Designing a minibinder against a CHC2 zinc finger protein

The target is a CHC2 zinc finger domain-containing protein from Brevibacillus laterosporus, possibly just one domain of it.

Target sequence: MRDQLSVEDVKMNVDILDVIQEYVILRKSGRNYVGLCPFHSEKTGSFNVNQQEQFFKCFGCGEGGVVFTFLMKITSEPFAVVLKMLRERQENGIKRVTEGSIKKSTKKLPDKELHQISTSLA

Starting design, a 94-residue helical minibinder: LLRFRRRVRDARNARELYRYFRSLESEEARELFAAALYEAASRGGSGDPAVRRIAEAAFELLSEAAEEGDPDAETFMRFMRRGAEAELERLLSQ

The two are predicted to dock like this:
Amino acid sequence: MRDQLSVEDVKMNVDILDVIQEYVILRKSGRNYVGLCPFHSEKTGSFNVNQQEQFFKCFGCGEGGVVFTFLMKITSEPFAVVLKMLRERQENGIKRVTEGSIKKSTKKLPDKELHQISTSLA
Amino acid sequence: LLRFRRRVRDARNARELYRYFRSLESEEARELFAAALYEAASRGGSGDPAVRRIAEAAFELLSEAAEEGDPDAETFMRFMRRGAEAELERLLSQ
């Protein structure tokens, strides 16, 4: 029961793109981010991250899932360890934001602002 | 689900899959079709590389349509998320 609430809290507050970018070089391609899959060898990027819907899918090897899935596969750690990693990430990066005011600047609107960052280099 | 798996398997190109998705009238049918497409592109799916390539092309076509604001394509992307969540559930039940 408490673990389920922690899972939902992580889902709402952790951006899969931020996590995956620590492991994979991604470039924006429309509303998706594309790169070389870390789970198999390939020359053409078939590893896709959808930030809006918070999932990844590699069409080259078939691996896919949500942020927990990615971390379990890339670190080879069980779910409980990955959940702890993500909760600690929130504390280091979002702790002050989530205390008392969950909606302040936690809603990054990735469809527009992220697109501008990718194309404008501003 | 078996009917949608066959449609994905037998499609000749991504446009056929896109048109078929749009022709489905219920959200439940659309969700099952998106799940079948996600499954076909997974390691435990059809296993046929040609099917995976067509699924990828359909994903790209729908992603471009979603970027242009097509509400059907946006719905498809939400249903792909449910396929991704189901993958986690399978891992946790092992």

The site includes target strand residues N32, N48, F55, K57, G64 and G65, loop residues R31, E53, F59 and V66, and helical residues F68, M72 and F79. Both chains have an F59, so watch which is meant.

All structures and outcomes here are computed, not measured. Each step makes two replacements in the template, meaning the best design so far, so their effects are judged together.

Problem 1. What follows from E56R in binder helix 4 and E85N in helix 5?

Solution. The modelled interaction gets far weaker, and the binder has no reliable placement. In the template, E56 rests against target F59, while E85 only grazes target K11 and V66. Removing two acids may hurt against a positively charged target.

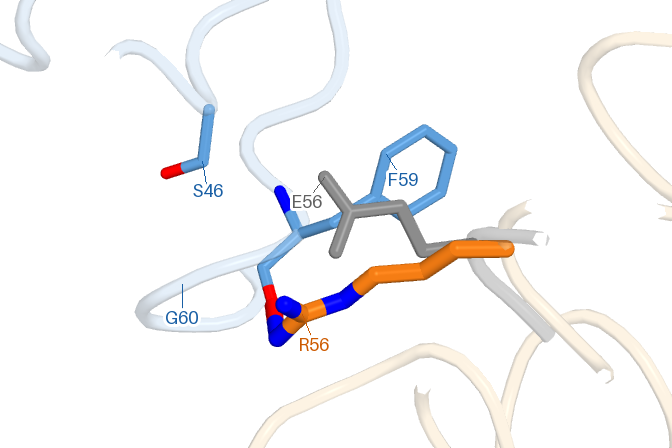
E56R near target S46, F59 and G60, with the old side chain gray, the new one orange and target residues blue. Only one of the repeated predictions is pictured each time, with dashes for its possible hydrogen bonds; the text counts only contacts that most of the models share.

Problem 2. How about R43Y in a binder loop, with M80I in helix 5?

Solution. This is expected to be a much weaker binder, with an uncertain pose. Binder R43 hardly reaches target C61, whereas M80 lies against target F55. Branched isoleucine may fit that ring less well than flexible methionine.

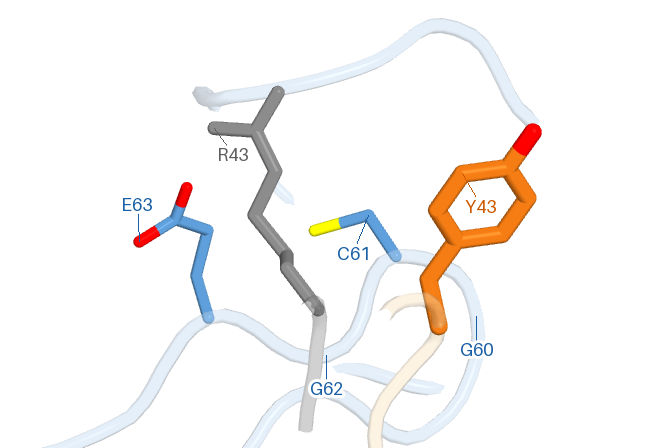
R43Y, overlaid on the template's pose, near target G60, C61, G62 and E63.

Problem 3. What do E67T in helix 4 and M77N in helix 5 do?

Solution. They are predicted to diminish binding greatly, and no dependable complex emerges. Binder E67 originally meets target G30 and R31, and M77 skims target N50, E53 and F55. Losing an acid beside an arginine is one plausible cost.

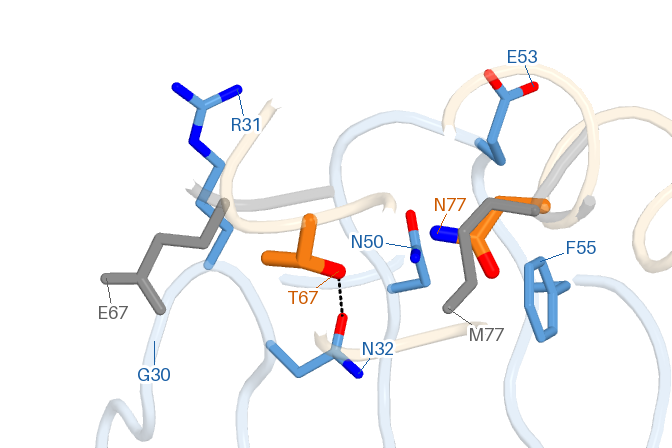
E67T and M77N with target G30, R31, N50, E53 and F55.

Problem 4. Suppose the loop takes S42V and helix 4 takes E56K?

Solution. The modelled interaction gets weaker. Valine has no hydroxyl to keep serine's hydrogen bond to target K57, and it only brushes target G62. Binder K56 still leans on target F59, though with reversed charge, and binder F59 loses contact with target N32.

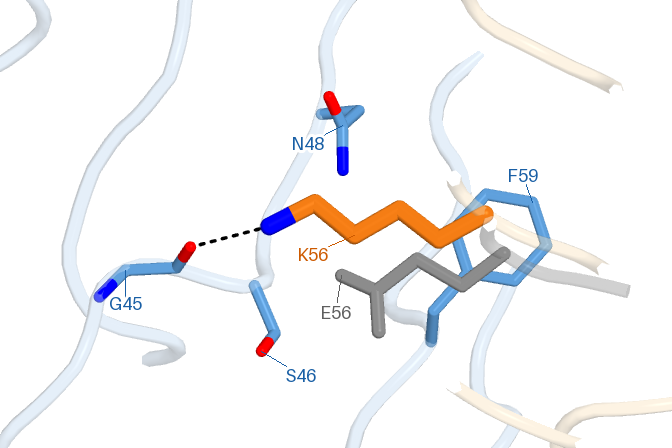
E56K beside target S46, N48 and F59.

Problem 5. What happens with R52Q in helix 4 and A84I in helix 5?

Solution. Predicted binding falls sharply, leaving the pose unresolved. Binder R52 has only glancing contact with target F59 and G60, but A84 nestles against target F55 and G65. Alanine facing glycine allows a close approach, which isoleucine may obstruct.

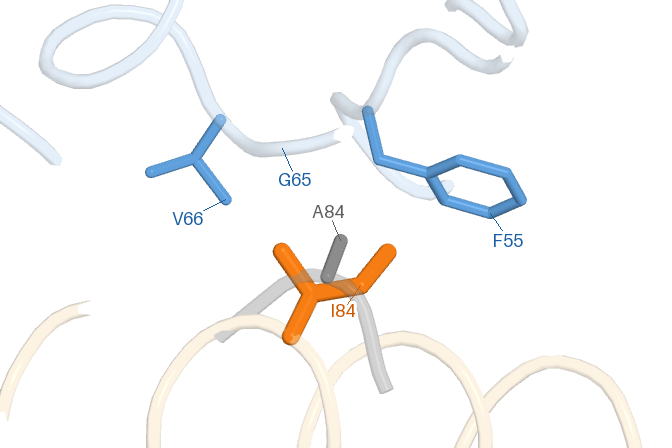
A84I with target F55, G65 and V66.

Problem 6. And E74F with M77A, both in helix 5?

Solution. A much weaker binder is expected, and it cannot be placed with confidence. Binder E74 has no lasting target contact, and M77 just skims target N50, E53 and F55. These contacts do not explain so large a loss.

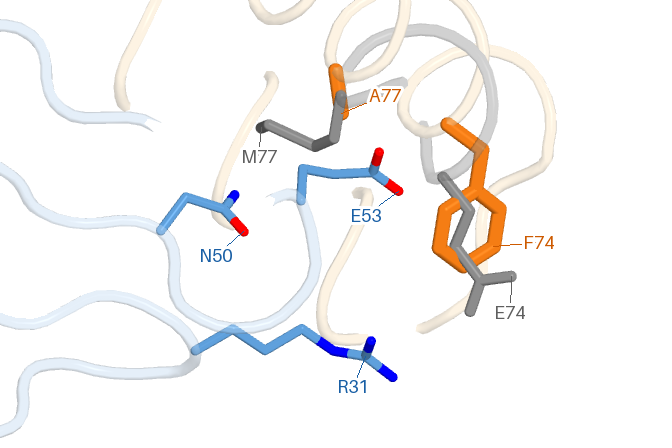
M77A and E74F with target R31, N50 and E53.

Problem 7. Where does E67D in helix 4, paired with R78P in helix 5, lead?

Solution. The modelled interaction is about unchanged. Binder D67 gives up target G30 but stays against R31 and forms a salt bridge with it, suggesting that either acid suits this spot. P78 settles against target E53, which arginine scarcely reached, although proline usually strains a helix. The starting design remains the template.

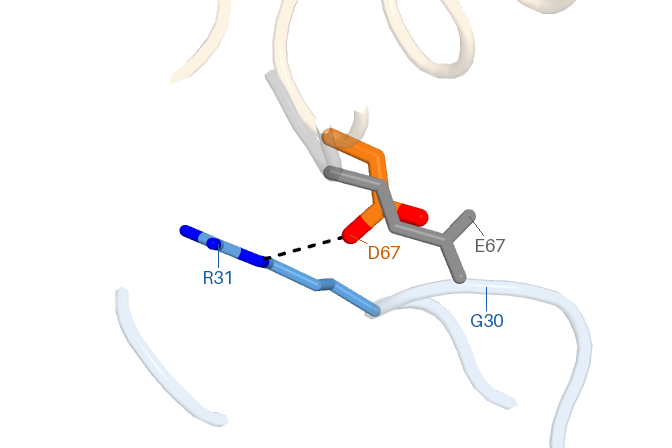
E67D beside target G30 and R31.

Problem 8. What if the binder takes F59L in helix 4 and M80F in helix 5?

Solution. The pair is predicted to diminish binding severely, with no trustworthy pose. Binder F59 spreads across target N32, N48, F55 and F59, and M80 shares target F55. Leucine may cover too little of this surface, or a rigid ring at position 80 may crowd it.

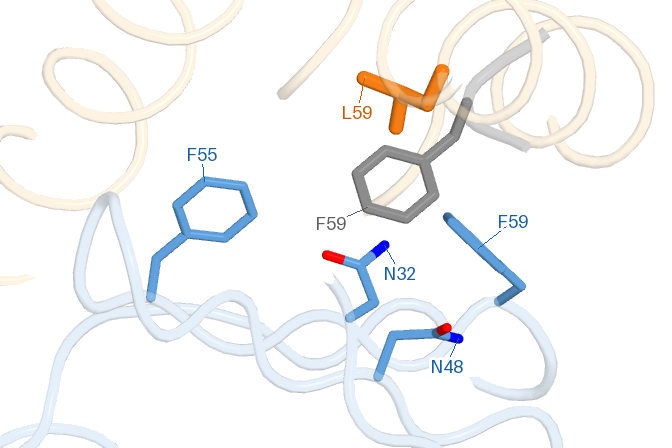
Binder F59L among target N32, N48, F55 and F59.

Problem 9. How do R52M in helix 4 and R81I in helix 5 fare?

Solution. The variant is expected to be a weaker binder. Binder M52 sits more fully on target F59 and G60. I81 touches target E53 and F55, but lacks arginine's hydrogen bonds to the target backbone at E53 and Q54 and its contact with V66. Those losses may outweigh relief from the like charge of target K11.

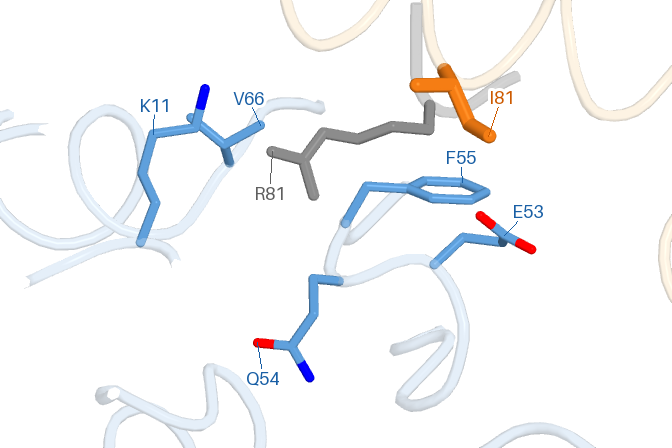
R81I with target K11, E53, Q54, F55 and V66.

Problem 10. What comes of E56Q in helix 4 and A84K in helix 5?

Solution. The modelled interaction weakens greatly, and no clear pose is found. Binder position 56, beside target F59, loses its charge, while a long lysine replaces the alanine facing target F55 and G65. As in step 5, crowding is a reasonable suspicion.

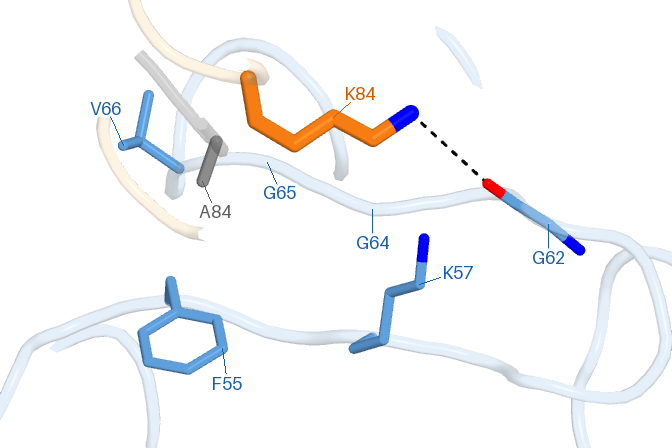
A84K among target F55, K57, G64, G65 and V66.

Problem 11. What would you expect from Y38K in helix 3 and R81N in helix 5?

Solution. Predicted binding is far weaker, and the binder's placement is uncertain. Binder Y38 lies along target K57, where another lysine could be repelled. Asparagine is probably too short to reproduce R81's bonds to the target backbone.

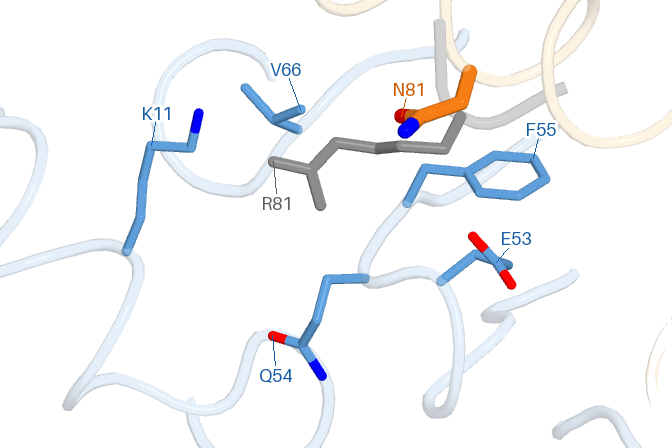
R81N near target E53, Q54, F55 and V66.

Problem 12. What about E85D and L91H, both in helix 5?

Solution. The modelled interaction gets stronger, and this design becomes the template. Binder L91 only grazed target T69 and K73, whereas H91 rests on target M72, a ring and sulfur pairing that is often favorable. D85 remains marginal at target V66 and no longer brushes K11. Elsewhere, binder R52 gains a hydrogen bond to the backbone of target G60.

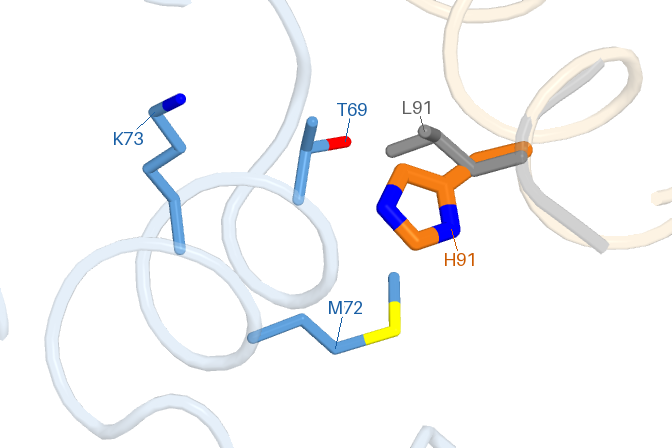
L91H beside target T69, M72 and K73.

Problem 13. What happens when helix 3 takes Y38W and A41T?

Solution. The pair is predicted to boost binding, and both join the template. Where tyrosine lay on target K57, the larger W38 also covers target F55 and G64, and its backbone bonds to K57. T41 keeps alanine's backbone bond to target K57 and contact with target F59, while its hydroxyl adds a bond to K57. Binder R43 and R52 gain bonds to the target backbone at G62 and F59, respectively, and binder E87 meets target G65.

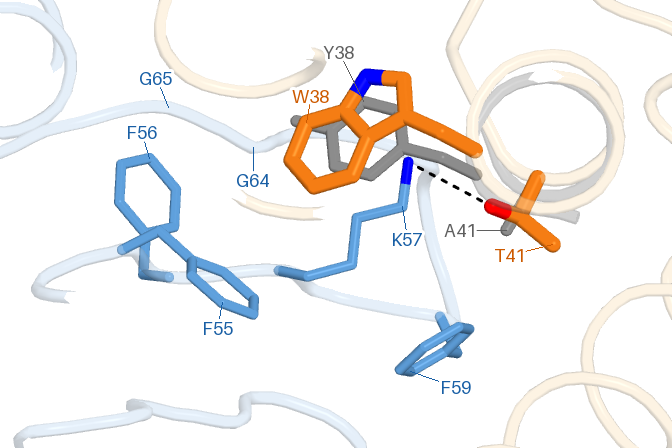
Y38W and A41T with target F55, K57, F59 and G64.

Problem 14. How does helix 5 respond to R81T and L88Q?

Solution. This is expected to be a far weaker binder. The short T81 loses the backbone bond to target E53 and contact with V66, and hardly reaches F55. Binder Q88 keeps target V66 and F68 but trades F79 for hydrogen bonds to T69. Binder R78 and E87 also slip off target E53 and G65. The new bonds apparently cannot repay these losses.

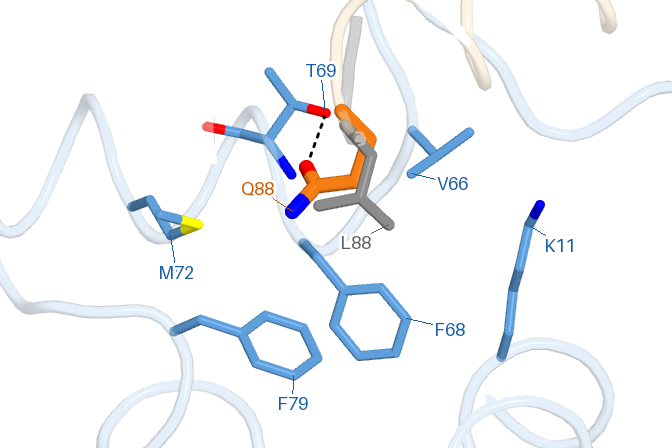
L88Q among target V66, F68, T69 and F79.

Problem 15. What do R78E and L92E in helix 5 bring?

Solution. They are predicted to diminish binding. Binder E78 still touches target E53, now setting acid against acid, and E92 largely loses leucine's hydrophobic contact with target F79. Either could be costly. Binder E67 gains a backbone bond to target R31, while E87 leaves target G64.

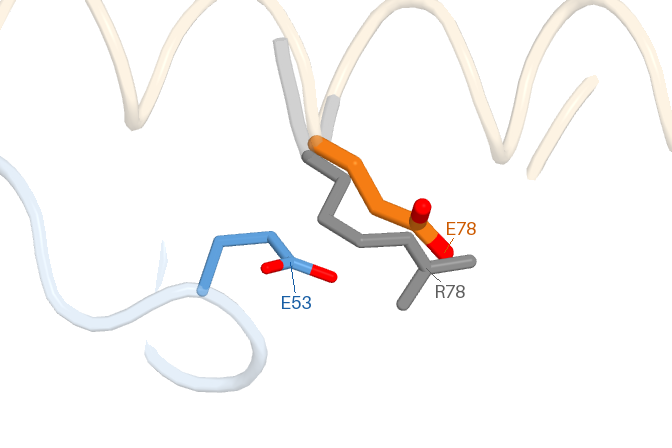
R78E beside target E53.

Problem 16. Suppose the loop takes R43I and helix 5 takes L92V?

Solution. Predicted binding stays about level, and the template is kept. Binder I43 lies against target G62 and E63, without the backbone bond to G62 or the salt bridge to E63. It also removes a like charge near target K73, which may compensate. V92 preserves the contact with target F79.

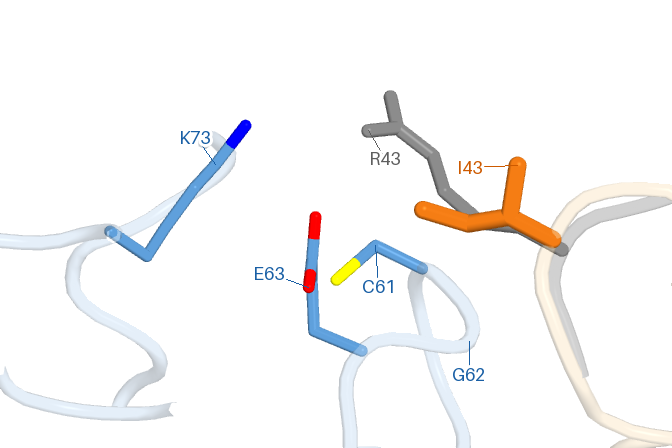
R43I with target C61, G62, E63 and K73.

Problem 17. What follows from R9E in helix 1 and R12E in a loop?

Solution. The result is expected to be a stronger binder and becomes the template. Neither position steadily touches the target, before or after. Binder T41 loses its backbone bond to target K57, S42 its bond to the same lysine, and R43 its backbone bond to target G62. Contacts therefore do not explain the gain, though a more negative binder may suit this positively charged target.

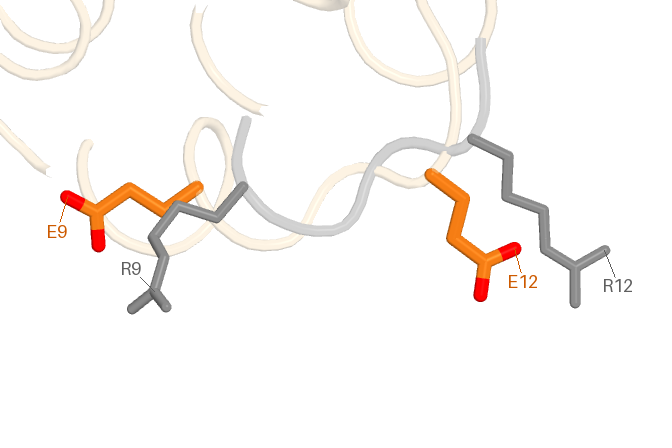
R9E and R12E, with no target residue near enough to draw.

Problem 18. How do R43P in the loop and L88N in helix 5 fare?

Solution. The modelled interaction is much the same, so neither is kept. Binder P43 retains contact with target G62 and E63, shedding both the salt bridge and the like charge near target K73. N88 keeps target V66 but exchanges F68 and F79 for hydrogen bonds to T69. Binder A55, E56 and R81 gain contacts as E87 and H91 lose them. Tolerance of an amide here hints that R81T was the costlier replacement in step 14.

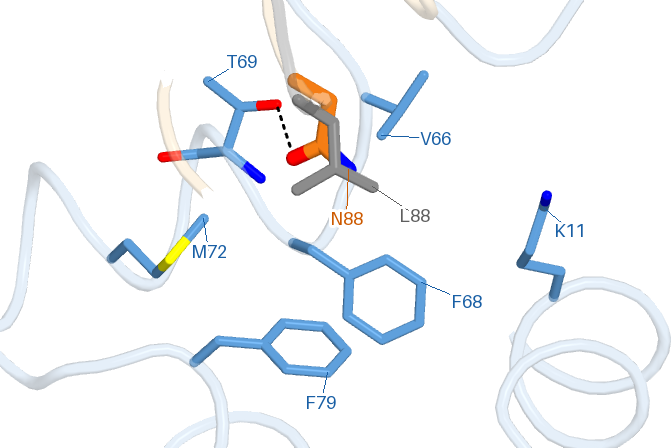
L88N among target V66, F68, T69 and F79.

The best design carries E85D, L91H, Y38W, A41T, R9E and R12E. It is predicted to bind far more strongly than the start, with a confidently modelled interface.

Final sequence: LLRFRRRVEDAENARELYRYFRSLESEEARELFAAALWEATSRGGSGDPAVRRIAEAAFELLSEAAEEGDPDAETFMRFMRRGADAELERHLSQ

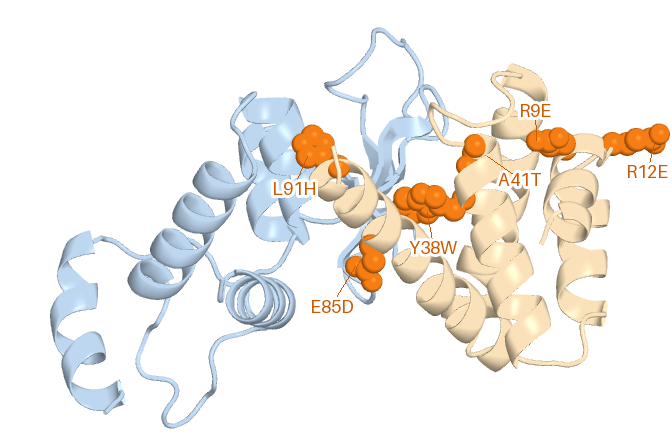
The whole final complex, with the target pale blue, the binder pale orange and side chains that differ from the start as orange spheres.

What, then, does this target want? With the caution that every replacement came paired, the predictions favor enclosing target F55 with binder tryptophan at 38, phenylalanine at 59, methionine at 80, a small alanine at 84 and arginine at 81, which also bonds to the target backbone. Around this core they favor hydrogen bonders: binder T41 to target K57, R52 to the target backbone at F59 and G60, and the untested S63 to target N32.

At the edges, they favor binder acids at 56 and 67, histidine at 91 against target M72, and a hydrophobic residue at 92 against target F79. Acids at the distant binder positions 9 and 12 also appear helpful, while 43 and 88 tolerate some variation. The predictions argue against bulk at binder position 84, shortening R81, replacing M77 or M80, and placing like charges opposite target K57 or E53.